Side-chain recognition between a minibinder and a DUF4440 protein

The target was a DUF4440 domain-containing protein from Chitinibacteraceae.

Target sequence: MTTHELKDVLKALEVALHQPERRGDAHFAGKLLHDDFVEFGSSGQAYDKARIMDYLVREEPAAPIRVWSQDYQLQVQNGQLCLLLYKSAHIGAEGSLSGHALRSSVWLQTGEGWQMIFHQGTPMAPFDVALVNESQLGVEP

Starting sequence of the 66-residue minibinder: SKMTKEEAKELIKLRRELLRLLGQPPSDEIKKEVKEIRKKVYAIFDNNPDLVEYKVTFYQLFKKYQ

Modelled complex:
């Protein structure tokens, strides 16, 4: 598997964890988070797996936070350990972005598949949004 | 959920028209045309709440004319 192919795999897992309907599924999220998972949140708080799972279960479905992400980069350290870097923001009702952050995730290949063992968010200035092309609307030009 | 083929074609048309207008010198007429495109675009998004990524990109284009 090439580094580019591996980046696409790990990006898909990361993006899946951004989705309210996926991250609120305790079986799905619990499988993707390593038992030793730690997050340093952009608010300056540290969370372990149990605390993150409790937060995800309590999230209100009527007003879930939607996440925009872009500029994914992958660093492969030893074939089992990958550092995934990207930029994120929260999507407002009209499509505006707020809460811009630099993100890092450490993914570990285990007997259960790829699992995230670490995540950190760092507040940043707003970034230029990556444009999407017309083929992403599901209609050929 | 997927938007209809008709809605997708309309979004493509509206995006192309918006890009053409944004390439012209600013004017009150251009501002009015951009506002009308905005109404049509957000009407489609109201019918298709799962299209959040497309909302983000259209918002950036509309922001250039605020």
């Amino acid at each position: 598997m090439t580094t580019h192919e591996l980046k696409d795999v790990l990006k898909a897992l990361e993006v899946a964890l951004h989705q309210p309907e996926r991250r609120g599924d305790a079986h799905f999220a619990g499988k993707l988070l390593h038992d030793d998972f730690v997050e340093f949140g952009s608010s300056g708080q540290a969370y372990d797996k149990a605390r993150i799972m409790d937060y995800l279960v309590r999230e209100e479905p009527a007003a879930p936070i939607r996440v925009w992400s872009q500029d994914y980069q992958l660093q492969v350290q030893n074939g089992q350990l990958c550092l995934l870097l990207y930029k994120s923001a929260h999507i407002g009702a009209e499509g505006s972005l707020s809460g811009h952050a630099l993100r890092s995730s450490v993914w570990l290949q285990t007997g259960e598949g790829w699992q995230m063992i670490f995540h950190q968010g760092t507040p940043m200035a707003p970034f230029d949004v990556a444009l999407v092309n017309e083929s992403q609307l599901g209609v050929e030009p | 959920s997927k938007m209809t083929k008709e809605e997708a074609k309309e979004l493509i048309k509206l995006r192309r028209e918006l890009l053409r207008l944004l390439g012209q010198p600013p004017s009150d007429e251009i501002k009015k045309e951009v506002k009308e495109i905005r109404k049509k675009v957000y009407a489609i998004f109201d019918n298709n709440p799962d299209l959040v990524e497309y909302k983000v990109t259209f918002y950036q284009l509309f922001k250039k004319y605020q």

All structures and binding outcomes described here came from computational prediction, and none was measured.

The first trial made the substitution I12->E in helix 1 of the starting design, which served as the template. The isoleucine had rested against target E134, L137 and V139. The predicted effect on binding was neutral, and the template was kept. The glutamate only grazed target L137, and binder R15 and T57 lost their contacts with target V132. The isoleucine's packing apparently contributed little.

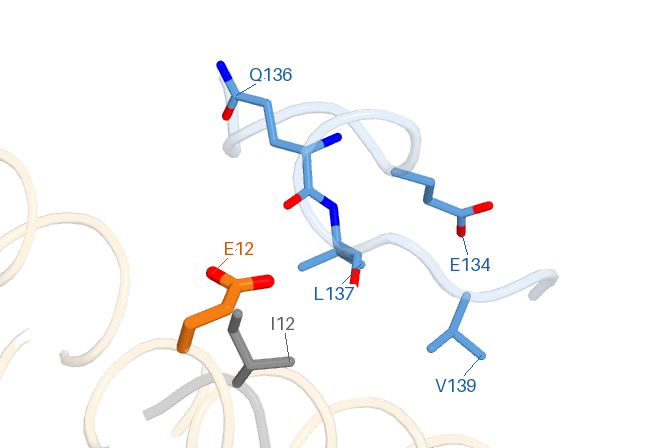
I12->E near target E134, Q136, L137 and V139, with the old side chain in gray, the new one in orange and target residues in blue. Only one of the repeated predictions is pictured each time, with dashes for its possible hydrogen bonds; a bond that most other predictions lack is treated as absent in the text.

In helix 3, Q60->E replaced a glutamine that lay against target V129. Binding was expected to weaken, and the substitution was dropped. The variant could not be placed reliably on the target. Since the two side chains are nearly the same shape, the added negative charge was the likely cause.

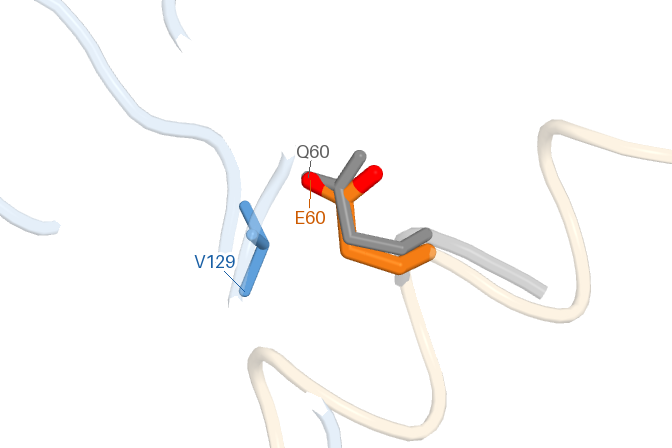
Q60->E overlaid on the template's pose, beside target V129.

Y59->K, also in helix 3, removed a tyrosine that covered target E94, G95 and S96. It seemed to diminish the modelled affinity, so the tyrosine stayed. No dependable bound arrangement emerged. A flat ring can lie across the exposed backbone around a glycine, and a flexible lysine probably could not replace that surface, even with a charge opposite to that of target E94.

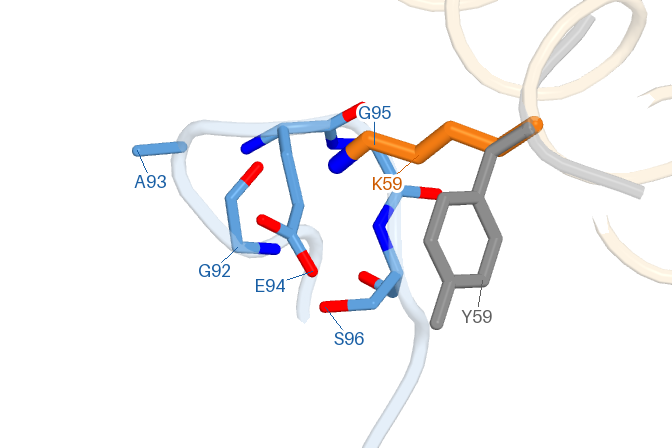
Y59->K superimposed on the template's pose, with target residues G92 through S96.

Y59->L put an aliphatic side chain in place of the same ring over target E94, G95 and S96. Relative to the template, it made a poorer predicted binder and was set aside. The binding geometry was again uncertain. Hydrophobicity alone appeared insufficient, perhaps because leucine lacks the reach and flat face of tyrosine.

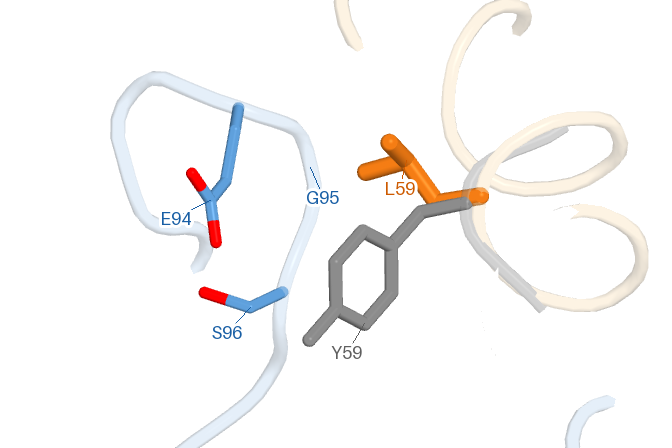
Y59->L overlaid on the template's pose, with target E94, G95 and S96.

Q60->M exchanged the glutamine next to target V129 for methionine. When its effect on binding was computed, the call was neutral, and the template stood. The methionine touched both L97 and V129 of the target, while binder K9 met target V139. The position evidently tolerated a nonpolar chain without profiting from the extra contact.

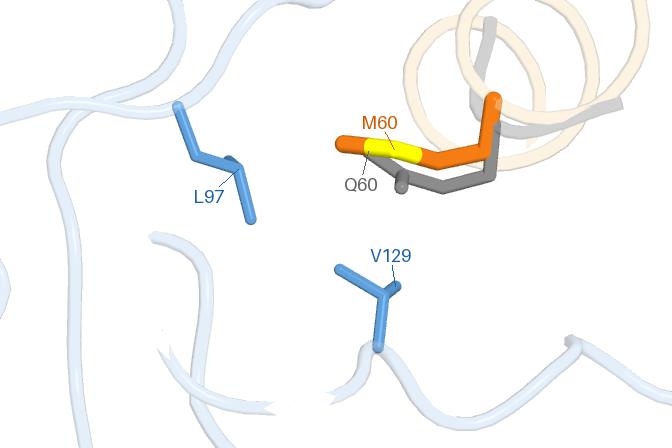
Q60->M with target L97 and V129.

V56->F enlarged a helix 3 valine that sat among target W68, I91, G95 and L97. The prediction was that it weakened binding, and valine was retained. No trustworthy placement was found for the variant. The surrounding target residues probably formed a recess that suited a small branched side chain and left too little room for a ring.

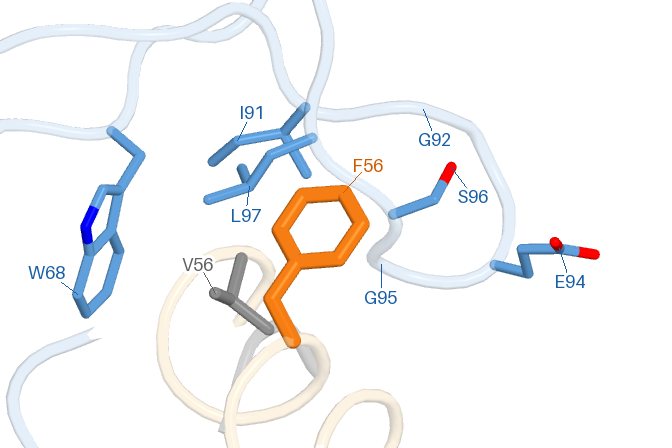
V56->F laid over the template's pose, among target residues including W68, I91, G95 and L97.

Q60->K introduced a positive charge where glutamine had contacted target V129. Predicted affinity seemed intact, and the template did not change. The lysine formed a hydrogen bond to the backbone of target V129 and lay along that residue and L131. With glutamine, methionine and lysine all comparable, the result for glutamate looked more like a consequence of its negative charge.

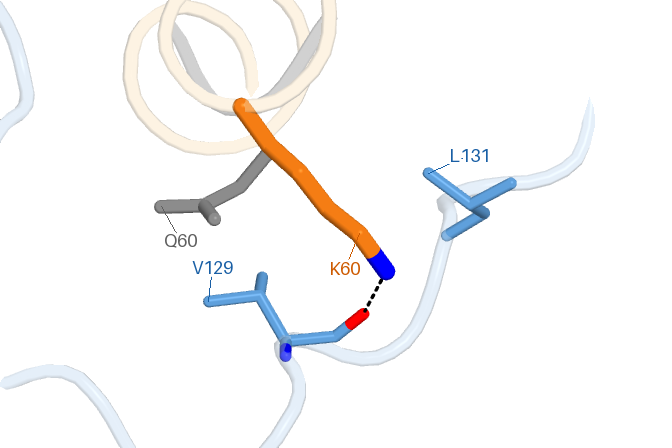
Q60->K with target V129 and L131.

T57->Q lengthened a helix 3 residue that had leaned on target V132. Compared with the template, the variant was predicted to be a better binder, and it became the new template. The glutamine made hydrogen bonds to the backbone of target A130 and V132 and contacted L131 between them. Its amide, able both to donate and to accept hydrogen bonds, presumably reached main-chain groups in this target loop that were too distant for threonine.

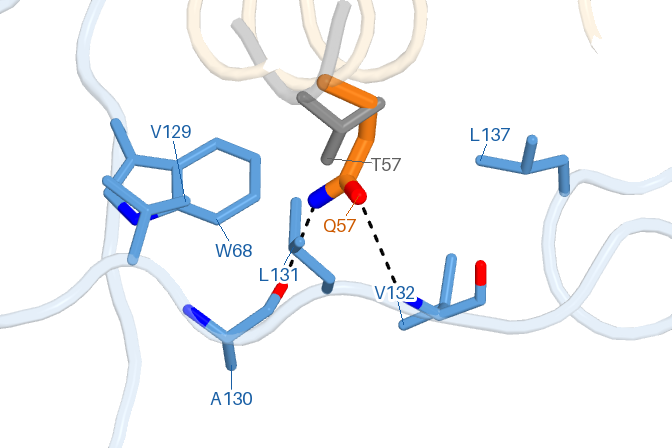
T57->Q with target V129 through V132, W68 and L137.

P49->A altered the binder loop before helix 3, where proline had only brushed target R66. The computed effect on binding was unfavorable, and proline was kept. The alanine had no consistent target contact, and binder K55 no longer rested on target E94 and G95. Proline's own contact hardly explained the loss, but its rigid ring may have helped position the following helix.

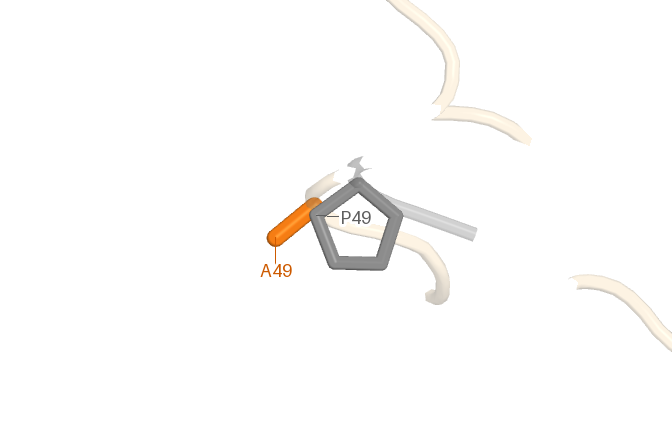
P49->A, with no target residue near enough to be drawn.

Y54->T shortened a helix 3 side chain that had lain against target L137 and V139. It was expected to strengthen binding and joined Q57 in the template. The threonine touched target L137 and hydrogen-bonded to its backbone, while binder K5 gained contact with target P141. Tyrosine had also bonded to that backbone in the starting design, so the benefit may instead have come from giving the target's C-terminal tail more room.

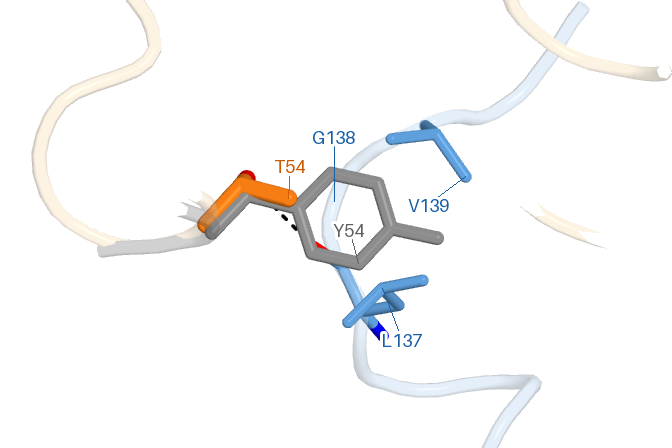
Y54->T with target L137, G138 and V139.

On this template, Y59->R replaced the tyrosine spanning target E94, G95 and S96. Modelled affinity appeared to fall, and the substitution was not adopted. The arginine kept contact with target G95 and S96 but not E94, and binder K55 lost its packing on target G95. New contacts from binder V56 and L61 to target V129 and L131, respectively, did not compensate. Taken with lysine and leucine, this suggested a preference for the aromatic ring.

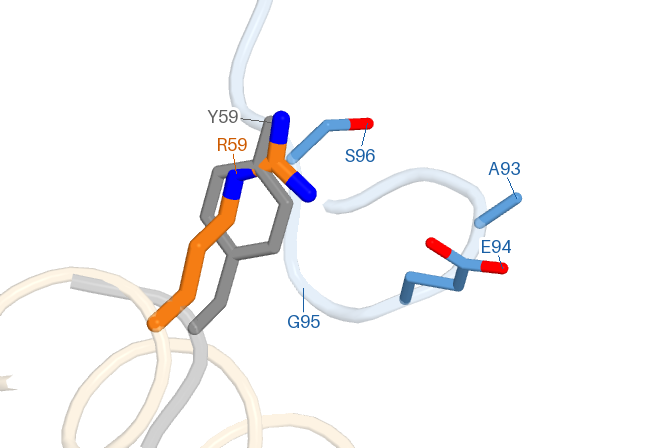
Y59->R with target A93, E94, G95 and S96.

V56->Y placed tyrosine where valine had nestled among target W68, I91, G95 and L97. Relative to the template, it made a far poorer binder in the prediction and was discarded. The variant had no reliable bound position. As with phenylalanine, crowding was the likely reason, possibly compounded by burial of a hydroxyl group.

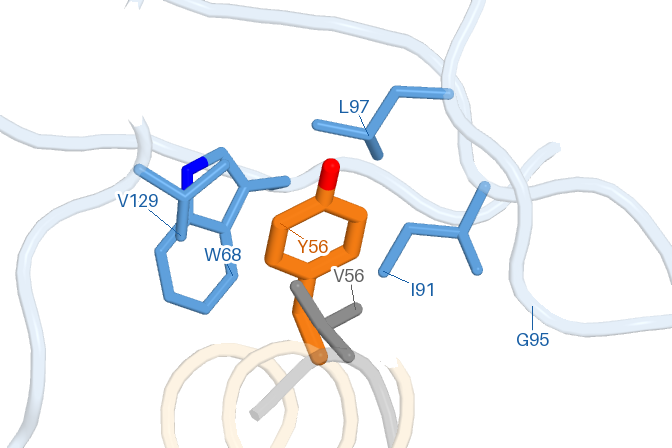
V56->Y superimposed on the template's pose, with target W68, I91, G95, L97 and V129.

L61->V changed a helix 3 leucine that had only skimmed target L131. Its predicted effect on binding was judged neutral, and leucine remained. The valine made a more definite contact with target L131, but this position probably bore little of the load.

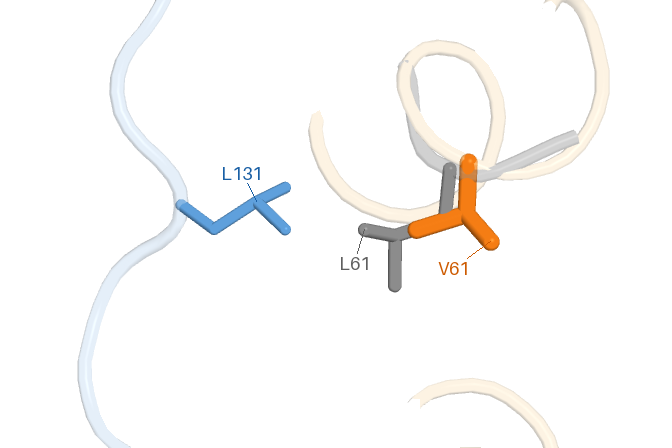
L61->V beside target L131.

L51->M, in the loop before helix 3, replaced a leucine in marginal contact with target G138. The expectation was that binding stayed about the same, and the template was retained. The methionine settled against target V139. One modest contact with the tail had apparently been traded for another.

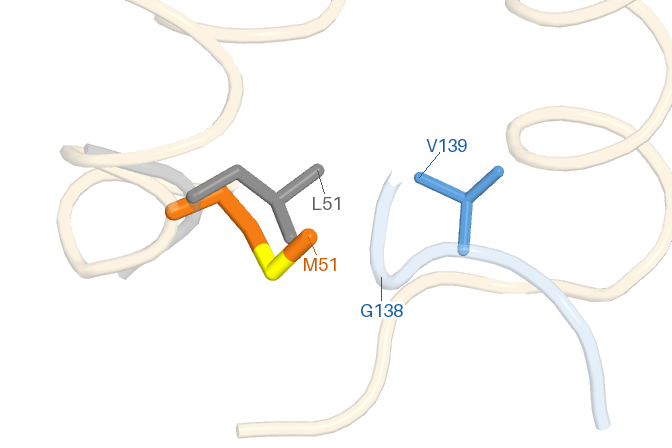
L51->M with target G138 and V139.

Q57->W replaced the glutamine that hydrogen-bonded to the backbone of target A130 and V132 and, in this template, touched target L131, V132 and L137. It seemed to diminish predicted affinity sharply, so glutamine stayed. The tryptophan still contacted target L131 and V132, but the hydrogen bonds were gone, and binder I12 lost contact with target E134. Both threonine and tryptophan offered packing without those bonds, which pointed to the amide as the valuable feature, although tryptophan's bulk may have added to the penalty.

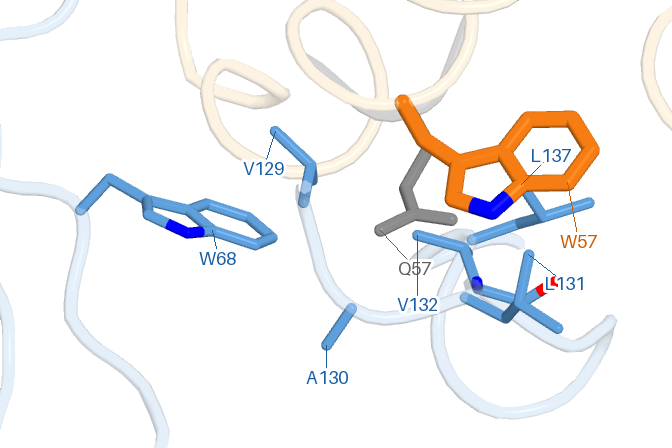
Q57->W with target V129 through V132, W68 and L137.

E53->H, near the start of helix 3, replaced a glutamate resting on target W68. Against the template, it gave a better predicted binder and was carried forward with T54 and Q57. The histidine hydrogen-bonded to the backbone of target V67 and contacted target W68, I91, E140 and P141. It also formed hydrogen bonds with target E140, including through its own backbone. Binder L51 and V52 engaged target E140 as well, and binder T54 met target G138, while binder M3, K5 and I12 lost contacts with target V139 or P141. The tail thus appeared to shift toward helix 3. A largely neutral ring plausibly suited target W68 and removed a charge that would have repelled target E140.

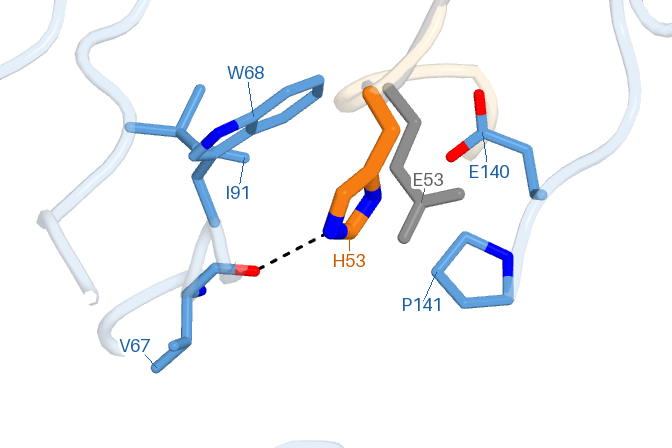
E53->H with target V67, W68, I91, E140 and P141.

In helix 1, R15->Y replaced an arginine that hydrogen-bonded to the backbone of target V132 and touched target L137. The computed verdict on binding was unfavorable, and arginine was kept. The tyrosine preserved those interactions and also lay against target V132, N133 and E134, with further contacts gained by binder L11, I12 and Q57. However, binder L51 lost its packing and V52 its backbone hydrogen bond with target E140, and binder H53 parted from target I91. These losses around the start of helix 3 may have outweighed the gains.

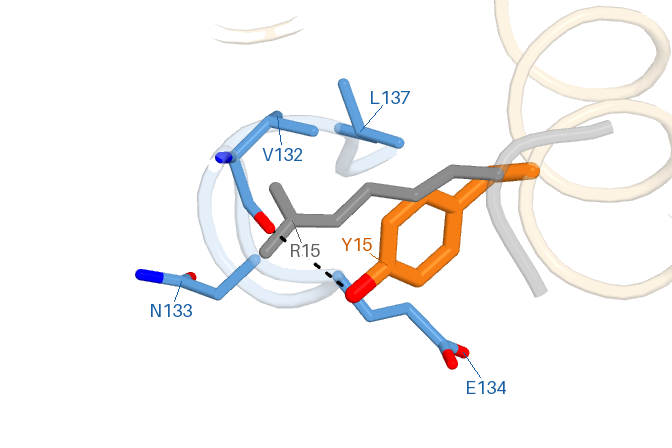
R15->Y with target V132, N133, E134 and L137.

I12->K put lysine in place of the helix 1 isoleucine, which by then contacted only target E134. It seemed to leave modelled affinity intact, and the template stood. The lysine also rested against target E134, without forming a salt bridge. Tolerance of either charge suggested a permissive position at the rim of the interface.

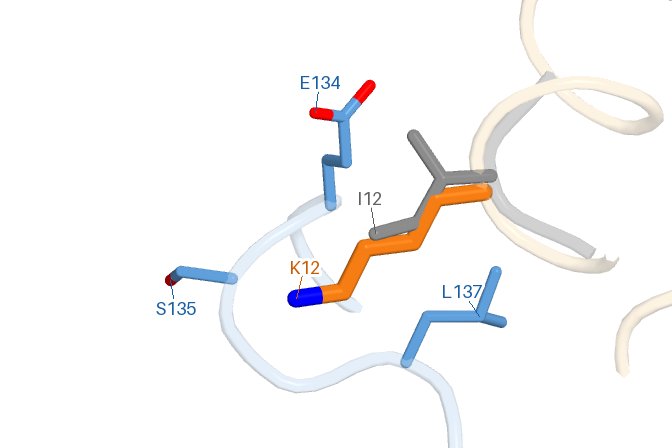
I12->K with target E134, S135 and L137.

The best design overall carried E53->H/Y54->T/T57->Q. It was predicted to bind far better than the starting design, and its interface was modelled with confidence.

Final sequence: SKMTKEEAKELIKLRRELLRLLGQPPSDEIKKEVKEIRKKVYAIFDNNPDLVHTKVQFYQLFKKYQ

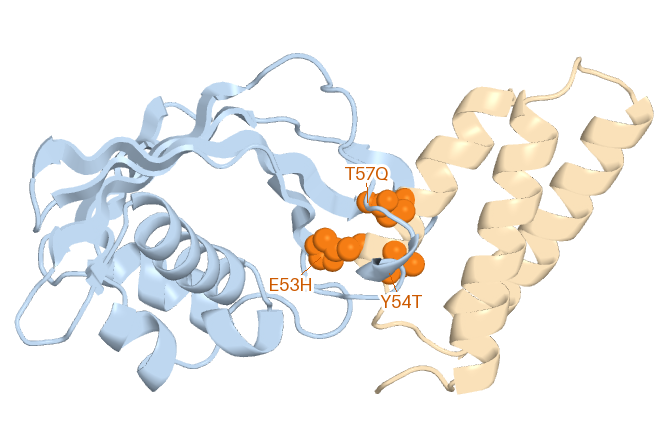
The whole final complex, with the target in pale blue, the binder in pale orange and the side chains of E53->H/Y54->T/T57->Q as orange spheres.

The predictions favored a binder whose helix 3 carried most of the interface, combining close fit with hydrogen bonds to the target's backbone. They preferred histidine at position 53, linking target V67, W68 and I91 with the tail, and a compact threonine at 54, which in the final complex touched target G138 and hydrogen-bonded to target E140. Position 56 called for a small hydrophobic side chain such as valine, 57 for a glutamine reaching the backbone of target A130 and V132, and 59 for a tyrosine over target G95 and S96. Proline at 49 and arginine at 15 were worth keeping. The salt bridge from binder R16 to target E134 and the hydrogen bonds from binder Y42 and K55 to the backbone of target E94 and A93 appeared in both the starting and final designs, but those positions were never varied.

Binder positions 12, 51 and 61 accepted the substitutions tried without predicted gain, and 60 accepted methionine or lysine. The predictions argued against aromatic bulk at 56, tryptophan at 57, loss of the ring at 59 and a negative charge at 60, and against adding contacts in helix 1 at the expense of those around the start of helix 3.